# Designing a minibinder against ribosomal protein eL31

The target is large ribosomal subunit protein eL31.

Target sequence: MSASDFEERVVTIPLRDARAEPNHKRADKAMILIREHLAKHFSVDEDAVRLDPSINEAAWARGRANTPSKIRVRAARFEEEGEAIVEAETAE

Starting binder: SRELAYEAIEENTRKYFPGPYERVKEYAKEARKKKMSVDEFEEFLLEKFRGDASMQFFLRIMFRLIRKALARMAAAAKGGGLKHN

Predicted complex (target, then binder):
């Protein structure tokens, strides 16, 4: 099967390292961690990871620096125009 | 442009998510009869597959790709004079 195959997984991404940030920076760090984790998991560049707004909403849901310790995302790797892309949405 | 969406969904389901392919084929026949727009077709399929999170995720991705392709064709037509039948 080629790199163009649709490959879906539900991935649990730890966000504990974002809690080391000052409160106002935690959600931004969480998004960085999510992108980095997915890029590594699916072997793509971080620029090839597309995050649905539902993930950002989940990371910001508590608003008060109570970033969740982990987030579950549904993600798929597929090929678009010869390049590998990962798209992800919340699995909650 | 809606014919491109019907064809793309049928082909991508056959290739990449073949379990529900026969159902998708039948739904696409109905969509063609009713001349559903791209937006109507997506909504129709998401409703038909309500409760199947993997199929709905697949469909959302496929329609995102279809709309992106249609937008590129529209931009190329404006900038480059695309005139294919």
């Amino acid at each position: 099967m080629s790199a163009s195959d649709f490959e879906e997984r539900v991935v649990t991404i730890p966000l504990r390292d974002a809690r080391a940030e000052p409160n106002h920076k935690r959600a931004d760090k969480a998004m960085i961690l999510i992108r980095e984790h997915l890029a590594k998991h699916f072997s793509v560049d971080e620029d090839a990871v597309r995050l649905d707004p539902s993930i950002n909403e989940a990371a910001w849901a508590r608003g008060r620096a109570n970033t969740p310790s982990k987030i579950r995302v549904r993600a798929a790797r597929f090929e678009e125009e010869g390049e590998a892309i990962v798209e992800a949405e919340t699995a909650e | 442009s809606r014919e491109l969406a019907y064809e793309a969904i049928e082909e991508n389901t056959r290739k990449y998510f073949p379990g529900p392919y026969e159902r998708v084929k039948e739904y696409a026949k109905e969509a063609r009869k009713k001349k559903m727009s791209v937006d109507e077709f997506e909504e129709f399929l998401l409703e038909k597959f309500r409760g199947d999170a993997s199929m709905q995720f697949f469909l959302r991705i496929m329609f995102r790709l279809i709309r992106k392709a249609l937008a590129r064709m529209a931009a190329a037509a404006k900038g480059g004079g695309l005139k294919h039948n």

All structures and binding outcomes here are computational predictions, and none has been measured.

## Trial 1

Binder F17, in a loop, only grazes target F6. What does F17K do?

Prediction: The variant ranks far better and becomes the working design. K17 forms a salt bridge with target E8, and binder N12 gains contacts with target M1, S2 and A3, although some packing on target D5 and E87 is lost. Exchanging an underused ring for a complementary charge probably drives the gain.

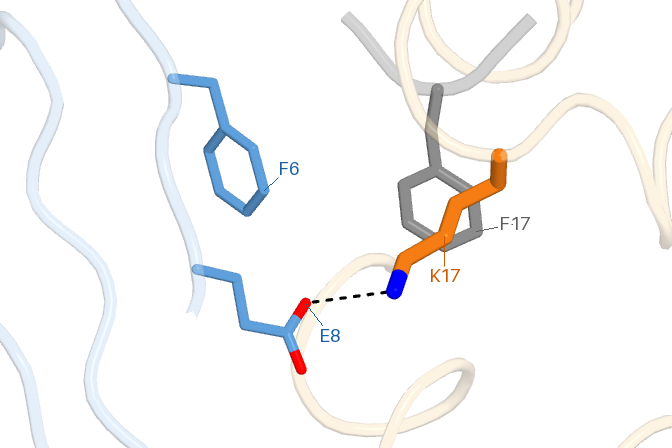
F17K beside target F6 and E8, with the old side chain gray, the new one orange and target residues blue. Throughout, dashed lines are the polar contacts of just the one model drawn; a bond that most other predictions lack is treated as absent in the text.

## Trial 2

Binder K34 (helix 2) and A74 (helix 4) make no lasting target contact, while A53 (helix 4) brushes target R74 and E89. How do K34E, A53K and A74K fare together?

Prediction: Predicted binding is essentially unchanged, and the working design stays. K53 still only brushes the same residues and the others remain unengaged, so the new charges apparently find no partners.

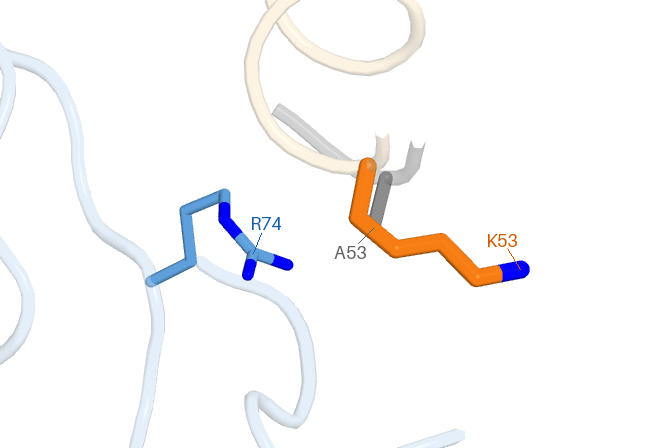
A53K beside target R74.

## Trial 3

Binder L65, on helix 4, rests against target F78 and E80. What follows from L65Y?

Prediction: The edit is predicted to be tolerated, but is not kept. Tyrosine adds packing on target I85 and E87 and a hydrogen bond to E87. The pose shifts, however, and binder N12 loses the target's N-terminus, which may cancel the gains.

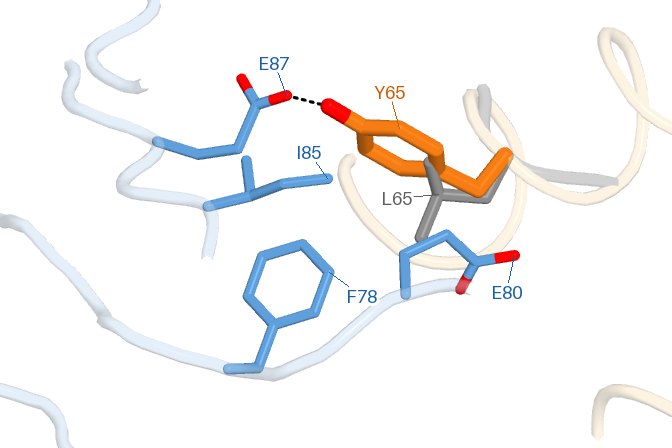
L65Y with target F78, E80, I85 and E87, the old binder laid onto the new pose.

## Trial 4

On binder helix 1, A8 touches target M1, while Y16 packs against target A3 and F6 and hydrogen-bonds to the A3 backbone. On helix 4, I61 meets target F6 and F78. What happens with A8D, Y16L and I61L?

Prediction: This is a far poorer predicted binder. L61 keeps its partners and adds target E87, but D8 leaves M1, L16 retains only F6, and binder N12 loses its backbone hydrogen bonds. A loosened hold on the target's N-terminus is a plausible cause, though no edit is isolated.

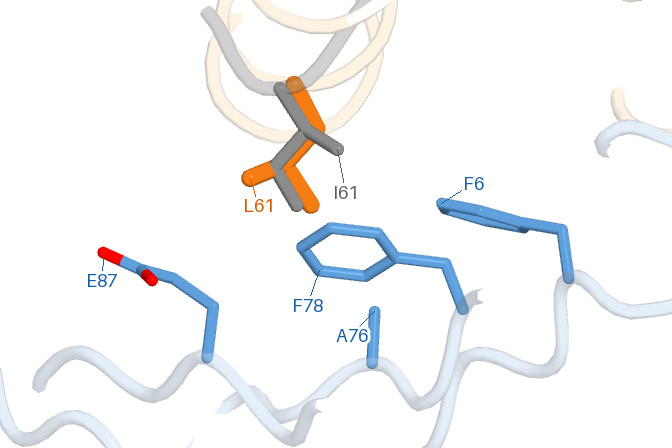
I61L among target F6, A76, F78 and E87.

## Trial 5

Binder Y16 contacts target A3 and F6. On helix 4, S54 hydrogen-bonds to target E8 and R72 skims target E81. Where do Y16F, S54Y and R72N leave the design?

Prediction: It ranks about the same, and the edits are dropped. F16 packs against target A3, D5 and F6, Y54 lies on target E8 and V10, and N72 is unengaged. New packing may offset the lost hydrogen bonds.

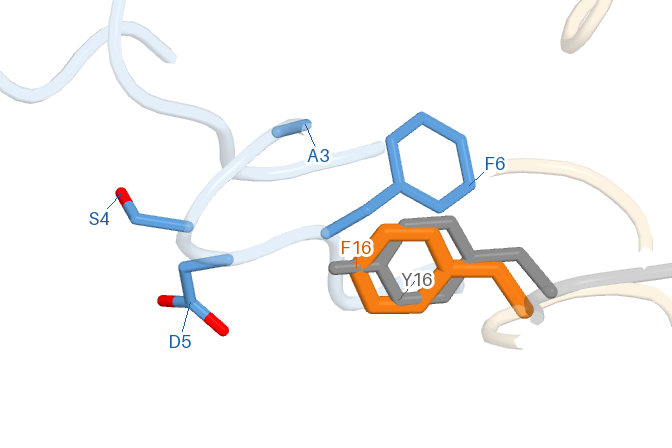
Y16F beside target A3, S4, D5 and F6.

## Trial 6

Binder A8 touches target M1, and L65 touches target F78 and E80. K68, on helix 4, lies against target E80 and pairs with E81. What is the effect of A8L, L65F and K68R?

Prediction: Predicted binding is greatly reduced. L8 keeps M1, but F65 loses F78. R68 forms salt bridges with target E80 and E87 while pressing against the positive target R50. Repulsion and lost hydrophobic packing could both contribute.

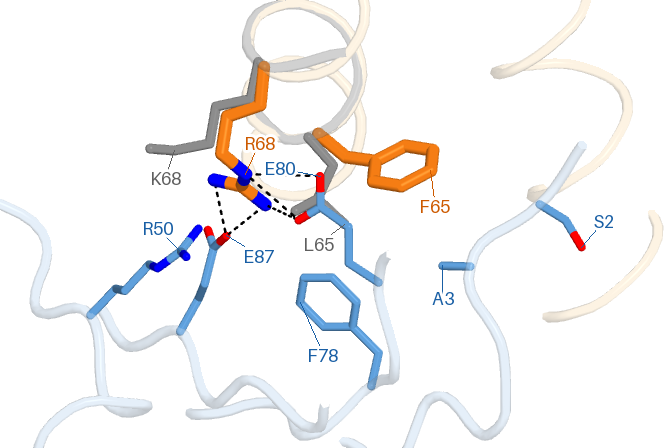
K68R and L65F with target R50, F78, E80 and E87, the old binder laid onto the new pose.

## Trial 7

Binder E11 (helix 1) packs against target S2, Y16 contacts target A3 and F6, and P20 (helix 2) has no stable target partner. How do E11Q, Y16F and P20K compare?

Prediction: Together they are predicted to be advantageous, and all enter the working design. Q11 only grazes target M1 and S2, F16 trades its hydrogen bond for packing on target D5, and K20 stays unengaged. Binder K15 gains a hydrogen bond to the backbone of target A3. A more positive binder may suit this acidic target, but no single edit can be credited.

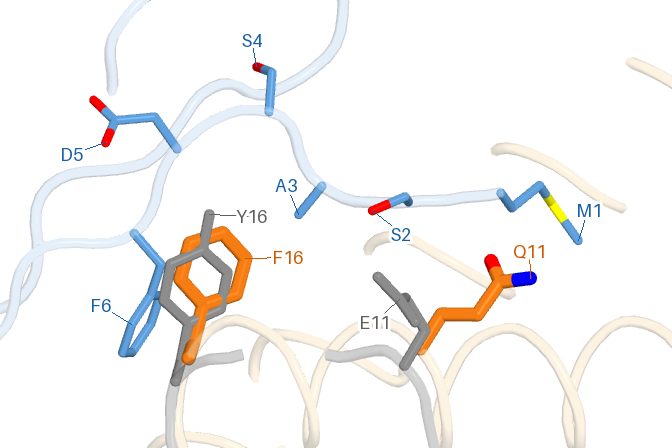
Y16F and E11Q along target M1 through F6.

## Trial 8

Binder A53 lightly touches target R74 and E89. What does A53I bring?

Prediction: The variant ranks worse. I53 packs against target R74, and the contacts do not explain the decline.

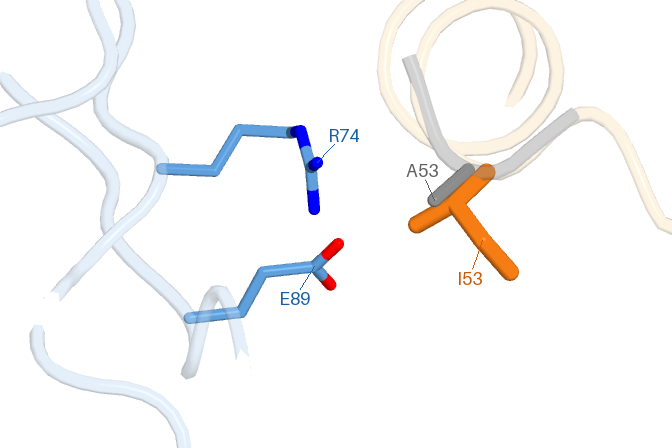
A53I beside target R74 and E89.

## Trial 9

Binder K17 pairs with target E8. On helix 4, F57 spreads over target strand residues E8, R74, A75, A76, E87 and E89, and F58 meets target F6. What comes of K17R, F57I and F58V?

Prediction: The combination is predicted to be severely damaging. No reliable pose emerges, so new contacts cannot be read. Shrinking neighboring aromatic residues may hollow out the interface, and arginine may fit differently from lysine.

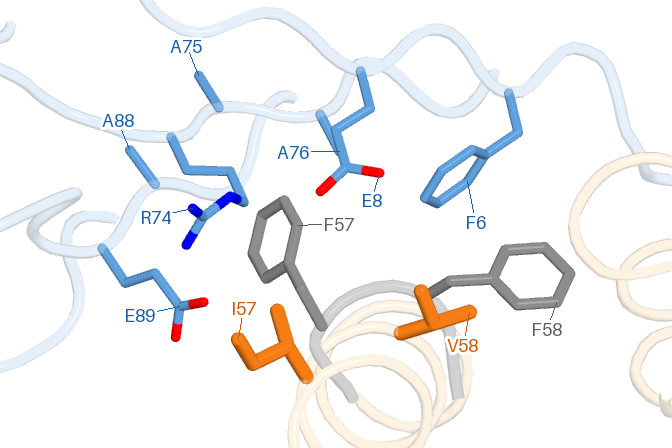
F57I and F58V with target F6, E8, R74, A76 and E89.

## Trial 10

Binder F16 covers target A3, D5 and F6, F57 lies across the target's strands, and M73 (helix 4) grazes target M1. How does the design respond to F16L, F57E and M73L?

Prediction: It ranks far worse and cannot be placed on the target with confidence. A glutamate near target E8, E87 and E89 would probably be repelled, though the other edits may share responsibility.

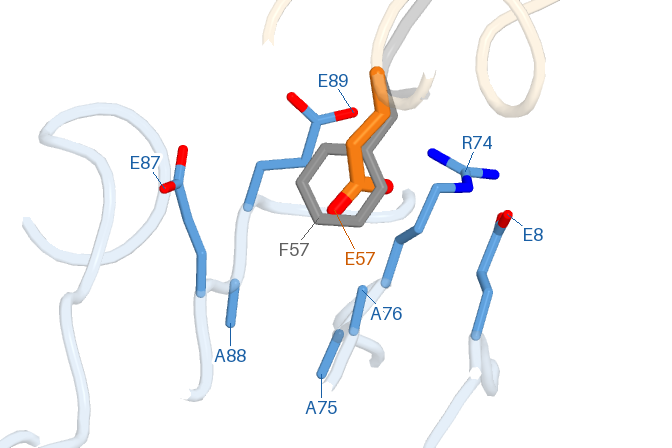
F57E near target E8, R74, E87 and E89, the variant laid onto the earlier design's pose.

## Trial 11

Binder F57 spans the target's strands around A75 and A76. What does F57I do alone?

Prediction: Predicted binding is about the same, and F57 stays. I57 touches only target R74 and E89, while binder Q11 gains a hydrogen bond to the backbone of target M1 and binder A53 settles against target R74. The ring thus seems dispensable here, which points to K17R, F58V or the combination as the problem in trial 9.

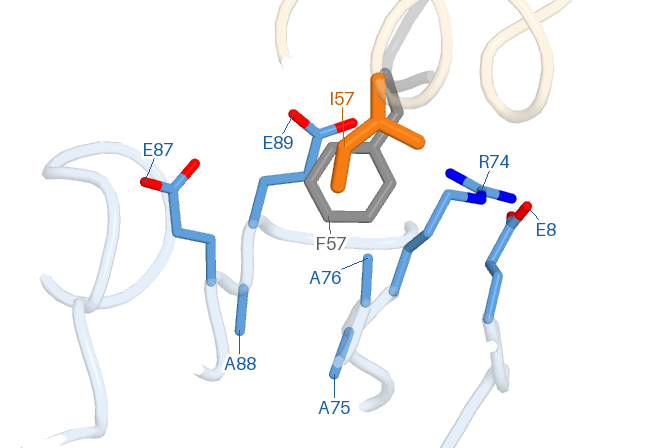
F57I over target E8, R74, A75, A76, E87 and E89.

## Trial 12

Binder F16 packs against target A3, D5 and F6, whereas K35 (loop) and Q56 (helix 4) make no consistent target contact. What results from F16H, K35G and Q56R?

Prediction: The edits are predicted to be tolerated and are not carried forward. H16 keeps D5 and F6 and hydrogen-bonds to the backbone of target S4, while G35 and R56 remain unengaged. Binder K15 gains a salt bridge with target D5, and binder N12 moves from target S2 and A3 to S4. These exchanges appear to balance.

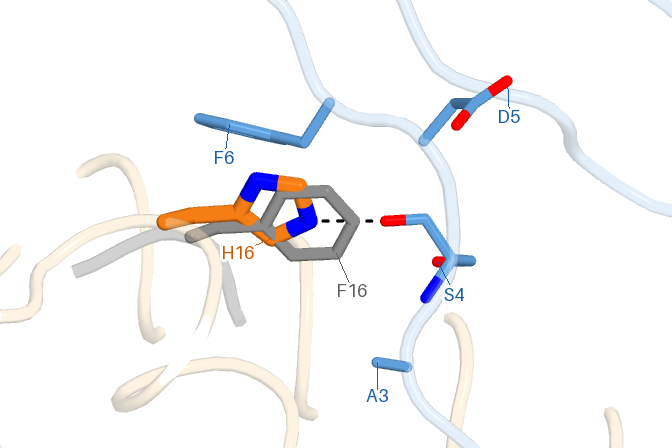
F16H beside target A3, S4, D5 and F6.

## Trial 13

Binder L4 (helix 1) touches target M1, K17 pairs with target E8, and L65 rests on target F78 and E80. How do L4P, K17E and L65Q fare?

Prediction: The result is a much poorer predicted binder. E17 puts a negative charge beside E8, P4 scarcely reaches M1, and Q65 keeps only F78. Harm from the charge reversal would agree with trial 1, although proline may also disturb the helix.

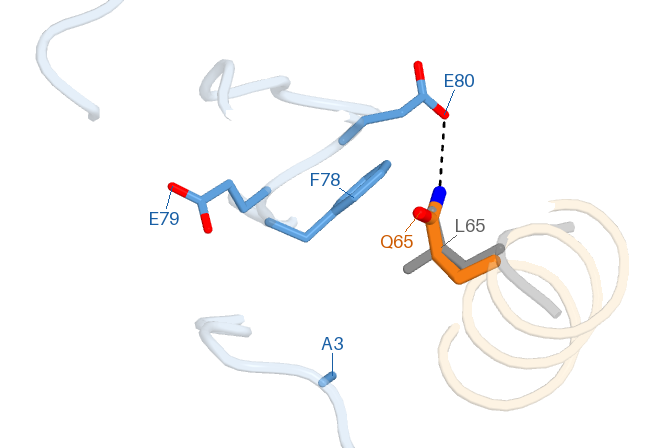
L65Q with target A3, F78, E79 and E80.

## Trial 14

Binder A8 meets target M1, F57 covers the target's strands, and I61 packs against target F6 and F78. What happens with A8Q, F57Y and I61A?

Prediction: Predicted binding is sharply reduced, with no dependable pose. Alanine may be too small to fill the space by F6 and F78, but its effect cannot be separated from the others.

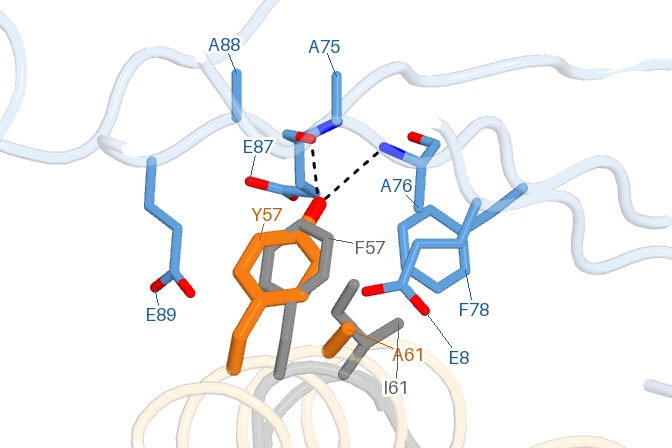
F57Y and I61A with target E8, A76, F78, E87 and E89.

## Trial 15

Binder A8 touches target M1, K17 pairs with target E8, and I61 sits against target F6 and F78. What about A8V, K17R and I61K?

Prediction: This variant ranks far worse, and its placement is uncertain. Burying lysine's charge against aromatic rings is likely costly. K17R also appeared in trial 9, so it too remains suspect.

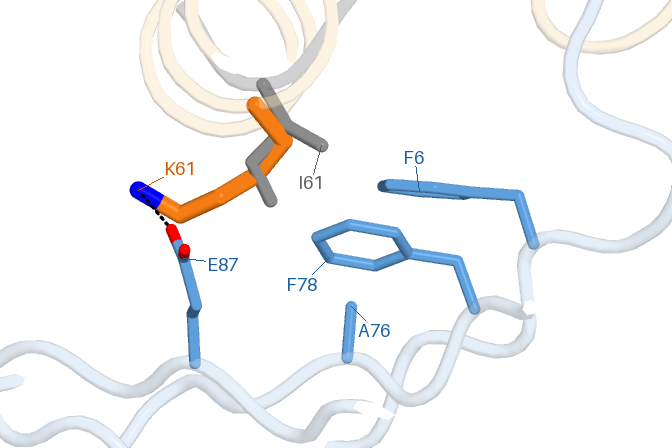
I61K among target F6, A76, F78 and E87.

## Trial 16

Binder F16 covers target A3, D5 and F6, R60 (helix 4) forms a salt bridge with target E89, and L65 meets target F78 and E80. What do F16Y, R60A and L65N do?

Prediction: They are predicted to be strongly damaging. Y16 hydrogen-bonds to target D5 and N65 to the backbone of target E79, but A60 loses the salt bridge and N65 loses E80. Since earlier working designs carried Y16, the edits at 60 and 65 seem the likelier causes.

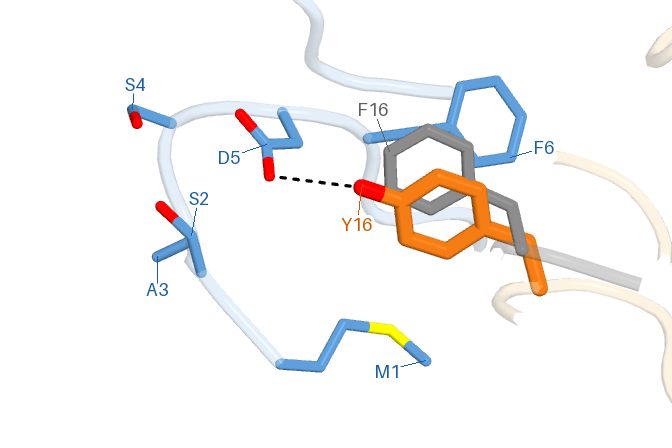
F16Y along target M1 through F6.

## Trial 17

Binder G19, on helix 2, has no regular contact with the target. What does G19E change?

Prediction: The variant ranks about level with the working design and is not adopted. E19 is also unengaged, which probably explains why.

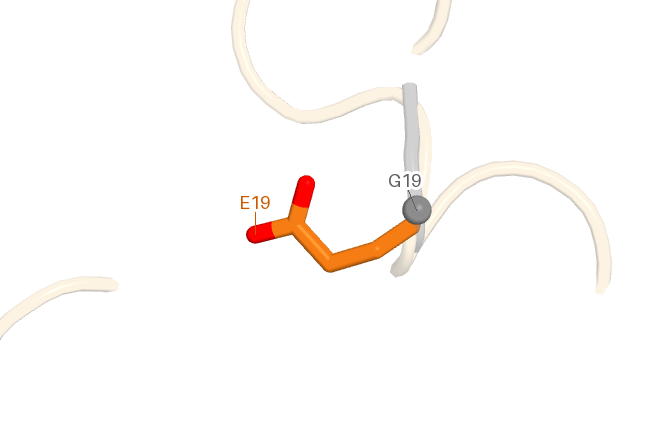
G19E, with no target residue close enough to be drawn.

## What this target wants from a binder

The best design comes from trial 7. It carries E11Q, Y16F, F17K and P20K, ranks far better than the start, and has a confidently predicted interface.

Final binder: SRELAYEAIEQNTRKFKPGKYERVKEYAKEARKKKMSVDEFEEFLLEKFRGDASMQFFLRIMFRLIRKALARMAAAAKGGGLKHN

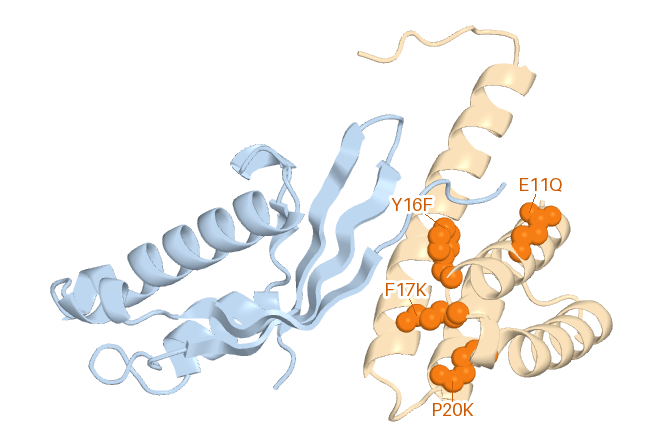
The final complex, with the target pale blue, the binder pale orange and side chains that differ from the start as orange spheres.

The predictions favor positive side chains facing the target's glutamates. The clearest case is binder K17 against target E8, while binder R60, R64 and K68 pair with target E89, E87 and E80, respectively.

They also favor a hydrophobic center, with binder F58, I61, M62 and L65 covering target F6 and F78. Tyrosine is tolerated at binder position 65, and isoleucine can replace F57 on the target's strands. Along the target's N-terminus, the favored design has a ring at position 16, hydrogen bonds from N12 and K15, and nonpolar L4 and A8 against target M1.

The predictions argue against A53I. They also disfavor acidic residues at binder positions 17 and 57, a tiny or charged residue at 61, polar amides at 65, and the loss of A8, F58 or R60, although these warnings rest on combined edits.